Nanobody variants against a Gimesia glycosyl transferase

The nanobody covers a patch of strand, helix and loop on its target, a family 2 glycosyl transferase from Gimesia. This surface offers backbone groups for hydrogen bonding, along with aliphatic side chains, tyrosines and several charged residues.

Target sequence: MKELCIIVVSWNRPHFLQQTLASIQLKREGLETETYVVDNGSDQDTQTVIRNTDWLTGYLLLDRNYGINAALERILPVDYVNRFSHILISDADMVYQRPFSLAINLLRHYSNFGAVSYQHSPEHIALGEFEDGPETWQRKQSERGCSLILETTRLEQMRPLPIDNLKDFDWWVCRDSPHSLQSRGEQIAVLPGGAHHLGWRNGDSTWQTSETPEFESYKR

Starting nanobody (VHH) sequence: QVQLVETGGGLVQPGGSLRLSCTASGFTFNDYYMNWVRQAPGKGLEWLSLIEKDSSETSYADSVKGRFTISRDNAKNTLYLQMNSLQPDDTAVYFCARSDYYFAGFIGRALDHWGQGTQVTVSS

The predicted pose of the binder on its target:
Amino acid sequence: MKELCIIVVSWNRPHFLQQTLASIQLKREGLETETYVVDNGSDQDTQTVIRNTDWLTGYLLLDRNYGINAALERILPVDYVNRFSHILISDADMVYQRPFSLAINLLRHYSNFGAVSYQHSPEHIALGEFEDGPETWQRKQSERGCSLILETTRLEQMRPLPIDNLKDFDWWVCRDSPHSLQSRGEQIAVLPGGAHHLGWRNGDSTWQTSETPEFESYKR
Amino acid sequence: QVQLVETGGGLVQPGGSLRLSCTASGFTFNDYYMNWVRQAPGKGLEWLSLIEKDSSETSYADSVKGRFTISRDNAKNTLYLQMNSLQPDDTAVYFCARSDYYFAGFIGRALDHWGQGTQVTVSS
Repeated sequence: MKELCIIVVSWNRPHFLQQTLASIQLKREGLETETYVVDNGSDQDTQTVIRNTDWLTGYLLLDRNYGINAALERILPVDYVNRFSHILISDADMVYQRPFSLAINLLRHYSNFGAVSYQHSPEHIALGEFEDGPETWQRKQSERGCSLILETTRLEQMRPLPIDNLKDFDWWVCRDSPHSLQSRGEQIAVLPGGAHHLGWRNGDSTWQTSETPEFESYKR
Repeated sequence: QVQLVETGGGLVQPGGSLRLSCTASGFTFNDYYMNWVRQAPGKGLEWLSLIEKDSSETSYADSVKGRFTISRDNAKNTLYLQMNSLQPDDTAVYFCARSDYYFAGFIGRALDHWGQGTQVTVSS
């Protein structure tokens, strides 16, 4: 059984994607991992980055943007629960600054956290701080879904994901699923500074739109 | 009704060759990517190859690259796998499967319809 299944959801932004993948390649160090990209109908430049990233375990190129939930449902390897203990779901604009082993070790050590995020968003209020290893973490009830690490069995309990796009992935995990973190009395552990979010400005995602149809899962 | 039927399996000696066929019916064959997948005894499914709708591109798993060749004849609704330099490790049930998306390197839910499989046995 490998430790971490890494899934990156991609849509247009070939330079952000390239930086994200480079940082993942570095920060997966010391773990047994497989890395996959699901592309949500990007332009040719973005798909070229994916095809040319020769260390990827696999990838899936969709014909249009179906949103994150439908993309995840299509890319998840069959039997991933039996193949990996943990899974990272990442947007394609995250430059990781800390090893993913920190998240896995935290989830193994603490039973009150159902997920880890390397993204800190001010609109999701910290309930407190705590120390684990060399890092100071925040505990929260919710966080944006741009970087979520959880046990594969936990993600499987929340599938099928709501592919109609009426429910956001992060709220599905944290609140809205019948098996959400909130329904289980669990929290999310957040590592401030765990990643640099390239597509983030003033508490919201930014997009460098191409001529492809746009999906704006981060707008308010 | 979507149907995929594999033929051409059998017993072959190491170093030998086989050509598998997959005949499609019940759907517009040209609208789909086609794939070969195998399952060795007591092992999981292994994705082998994908071919573009118009044959313009192909992709292969590293385990078969250079030895296996995927092709399709859209006029006959038929997919092929030419297997050369067969070794005992190639012993498996071989499946054709369709997908509506381009992918590589894994078995996923994009593979929505499968044939029944054909047995290939490589043994001296």

All structures and outcomes here are computed predictions, and binding has not been measured. Residues are numbered sequentially along each chain, not by an antibody scheme.

In the starting design, binder E57 in CDR2 forms a salt bridge with target R51, and the CDR3 loop supplies the rest of the interface. Each candidate is made from the best design so far, called the reference, and compared with it. Mutations are always in the binder.

G108F is expected to give a weaker binder than the starting design. Binder G108 only grazes target L76 and V78, and with phenylalanine there the nanobody cannot be placed reliably. The loop may need the small size or backbone freedom of glycine, which stays.

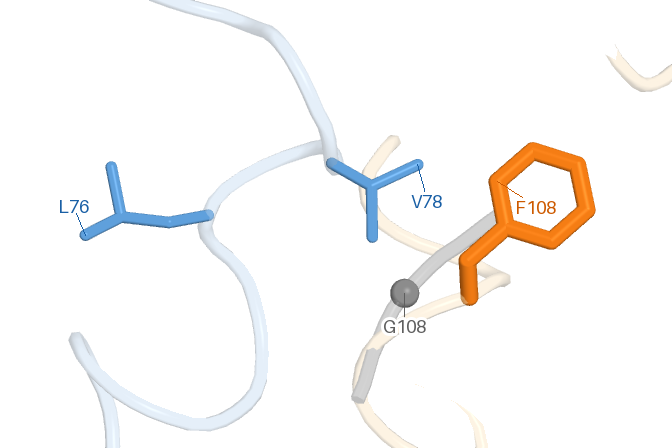
G108F laid onto the reference pose near target L76 and V78, with the old residue gray, the new one orange and target residues blue. Throughout, dashed lines are the polar contacts of just the one model drawn; the discussion ignores those that don't recur across predictions.

I107L is inferior by the score. Binder I107 packs against target V78 and shares a backbone hydrogen bond with it, whereas the leucine variant has no dependable binding geometry. The two side chains are equal in size, so isoleucine's branching near the backbone may matter.

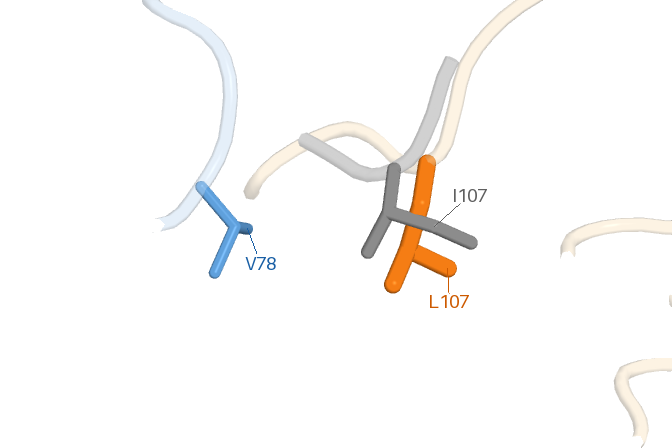
I107L beside target V78.

The pair Y101I+F103W is also expected to make a weaker binder. In the reference, binder Y101 lies against target L60, L62, D63, Y66 and R74 and hydrogen bonds to Y66, while binder F103 rests on target L60. The candidate's placement is uncertain. Losing one ring or enlarging the other could be responsible, and neither mutation is kept.

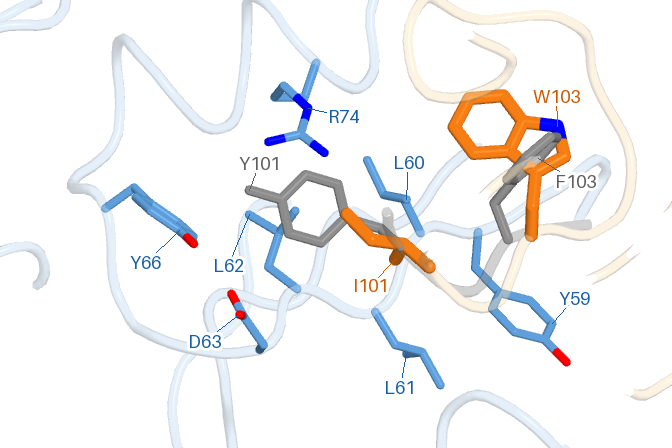
Y101I+F103W with target Y59, L60, L61, L62, D63, Y66 and R74.

With I107W+G108W, the design is inferior by the score. The original residues sit by the target loop containing L76 and V78, and no convincing complex emerges with the replacements. Adjacent tryptophans may be too bulky here, though their effects cannot be separated.

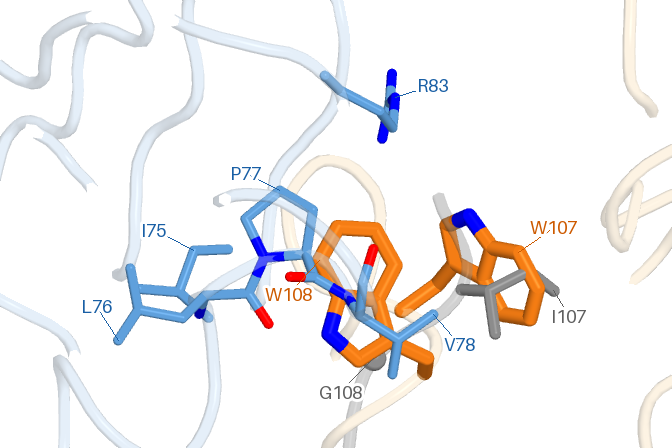
I107W+G108W laid onto the reference pose, with target I75, L76, P77, V78 and R83.

A weaker binder is likewise predicted for A104L+I107M. Binder A104 and I107 pack against target Y59 and V78, respectively, each with a backbone hydrogen bond to its partner. The new contacts are too uncertain to show which mutation is at fault. The starting design remains the reference.

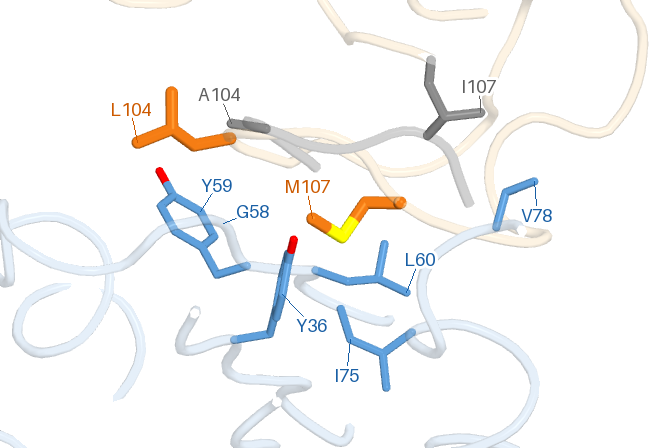
A104L+I107M with target Y36, G58, Y59, L60, I75 and V78.

The A104K candidate is expected to be a far stronger binder and becomes the reference. Like alanine, lysine pairs with the backbone of target Y59 and packs against that residue, so the contacts do not explain the gain. Its long chain and terminal charge may suit the surroundings of an aromatic ring, but this is conjecture.

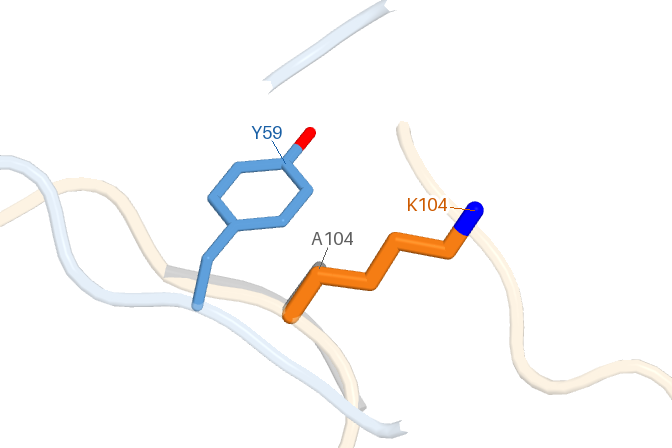
A104K beside target Y59.

Y101F, added to that design, is superior by the score and is carried forward. Removing the hydroxyl trades a hydrogen bond to target Y66 for packing against it, while contacts with target L60, L62, D63 and R74 persist. This suggests that the ring does the useful work, and that a less polar one fits this partly hydrophobic site better.

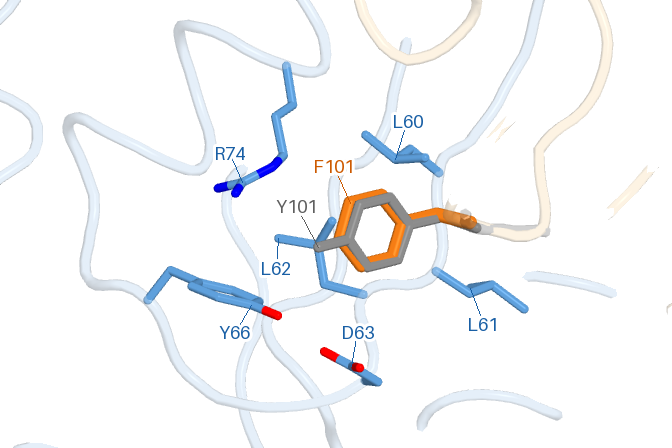
Y101F among target L60, L61, L62, D63, Y66 and R74.

F106L yields a weaker predicted binder and is set aside. Leucine touches target Y36, L60 and I75, just as phenylalanine does, so no lost partner accounts for the result. In this version of the loop, the smaller side chain may fill the space less fully.

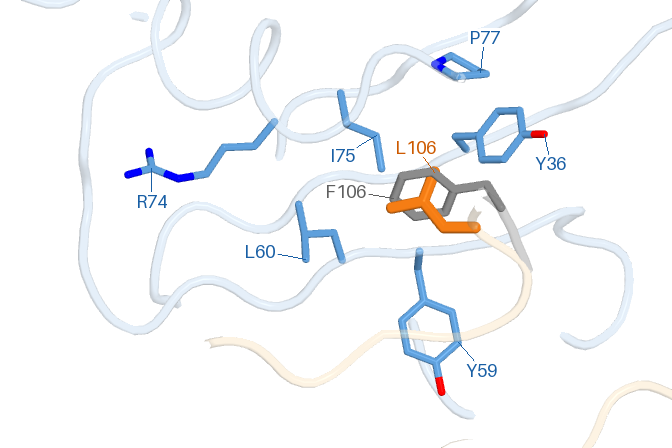
F106L with target Y36, Y59, L60, R74, I75 and P77.

By the score, G105H is far inferior. Binder G105 makes only glancing contact with target Y36, T57 and G58, and histidine leaves the complex without a reliable arrangement. Light contact need not mean spare room: a ring could crowd the target or disturb a turn that glycine permits.

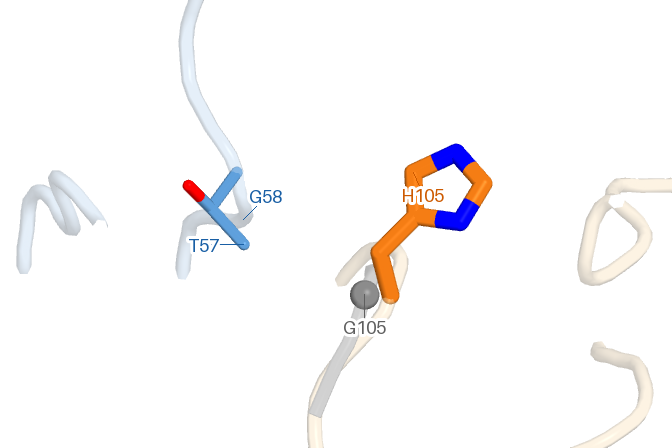
G105H near target T57 and G58.

Y102E+G108F is expected to produce a much weaker binder. Binder E102 keeps the tyrosine's packing against target Y59 and L61 and its backbone hydrogen bond with L61, adding a salt bridge to target R51 and a hydrogen bond to Y59. Binder F108 packs against target V78, which glycine only brushes.

Elsewhere, however, binder F106 loses target Y36, L60 and I75, while binder I107 gains contact with target Y59, L60 and I75. This rearrangement may cost more than the new polar bonds return. G108F was unfavorable alone in the starting design, but the share due to Y102E is unknown. Both are dropped.

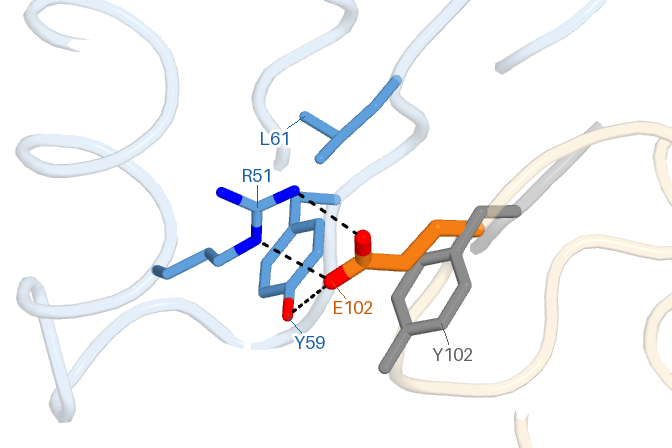
Y102E with target R51, Y59 and L61.

F101L is far inferior to the reference by the score. Leucine retains target L60 and L62 but loses D63, Y66 and R74. A broad aromatic ring appears necessary to span this site, so F101 stays.

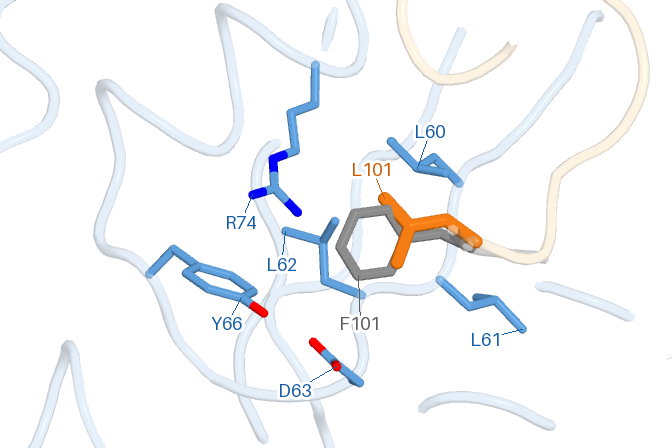
F101L among target L60, L61, L62, D63, Y66 and R74.

For F103Y+G105K, the expectation is a much weaker binder. In the reference, binder F103 contacts target L60 and binder G105 lies near target G58, but the candidate cannot be positioned with confidence. Losing the glycine is a plausible cause, given G105H, although the added hydroxyl at 103 may contribute.

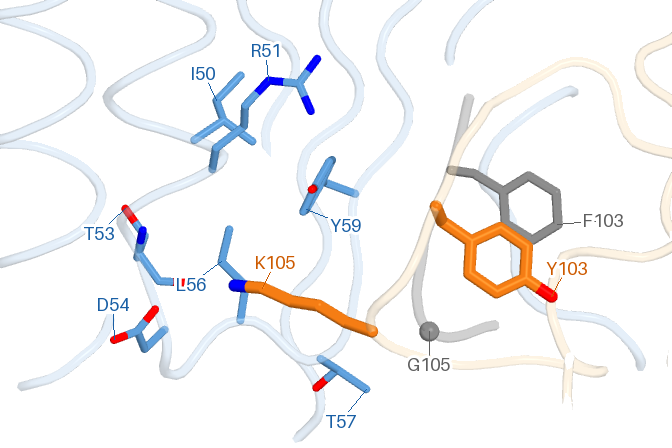
F103Y+G105K with target I50, R51, T53, D54, L56, T57 and Y59.

K104P makes the design far inferior by the score. Binder K104 pairs with the backbone of target Y59, and no trustworthy complex is found with proline. Proline lacks an amide hydrogen and restricts the backbone, and either feature could disrupt that pairing. Lysine is retained.

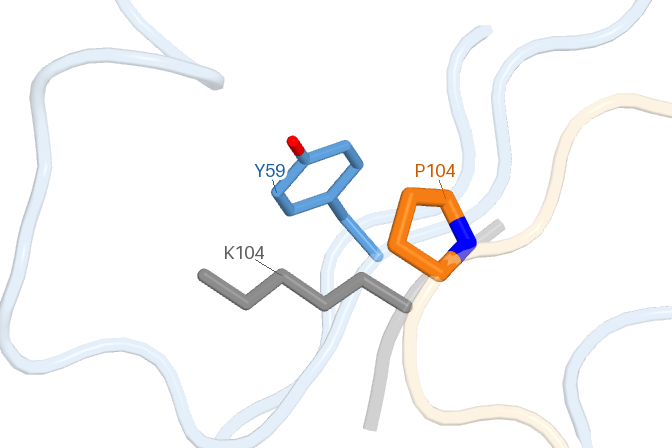
K104P laid onto the reference pose beside target Y59.

The F103G+F106L candidate is expected to be a stronger binder and becomes the reference. Binder G103 only skims target Y59 and L60, giving up the ring's packing against L60, and binder L106 keeps target L60 but loses Y36 and I75. Elsewhere, binder I107 shifts its packing from target V78 to P77, binder R109 gains a backbone hydrogen bond with target R74, and the backbone of binder framework residue L45 bonds to target R83.

Because F106L alone was unfavorable on the same reference, F103G evidently helps when leucine occupies 106, perhaps by letting the loop settle differently. Whether it would help alone is untested.

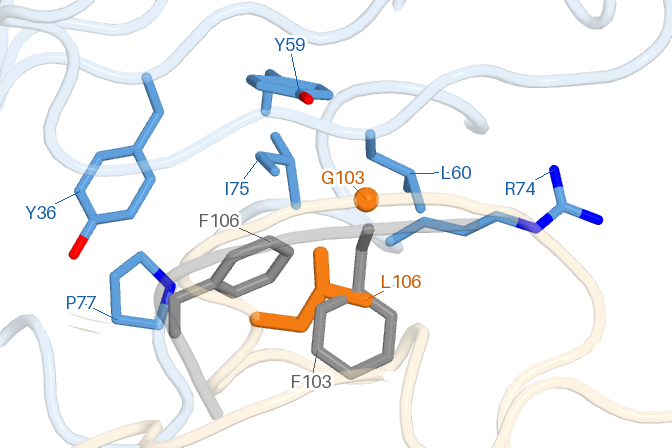
F103G+F106L with target Y36, Y59, L60, R74, I75 and P77.

The best design overall therefore carries Y101F+F103G+A104K+F106L. It is expected to be a far stronger binder than the start, and its interface is predicted with confidence.

Final sequence: QVQLVETGGGLVQPGGSLRLSCTASGFTFNDYYMNWVRQAPGKGLEWLSLIEKDSSETSYADSVKGRFTISRDNAKNTLYLQMNSLQPDDTAVYFCARSDFYGKGLIGRALDHWGQGTQVTVSS

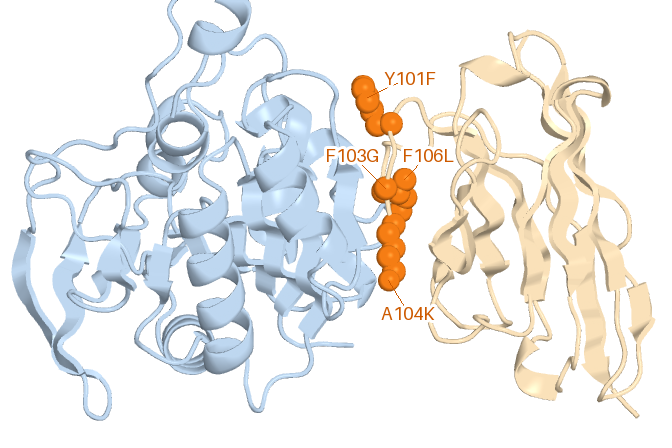
The whole final complex, with the target pale blue, the binder pale orange and the side chains that differ from the start as orange spheres.

Against this target, the predictions favor a CDR3 held by backbone hydrogen bonds: binder Y102 and K104 pair with target L61 and Y59, binder I107 with target V78, and binder R109 and A110 with target R74. Outside that loop, binder E57 and L45 engage target R51 and R83. The preferred binder side chains are an aromatic ring at 101, with phenylalanine ahead of tyrosine, lysine at 104 and isoleucine at 107, with tyrosine retained at 102. Position 106 supplies a hydrophobic contact with target L60, and leucine is favored there only alongside glycine at 103.

The predictions disfavor aliphatic replacements at 101, proline at 104 and bulky residues in place of the glycines at 105 and 108. They also favor judging the loop as a whole, since a new salt bridge can accompany a large loss and smaller side chains can accompany a gain.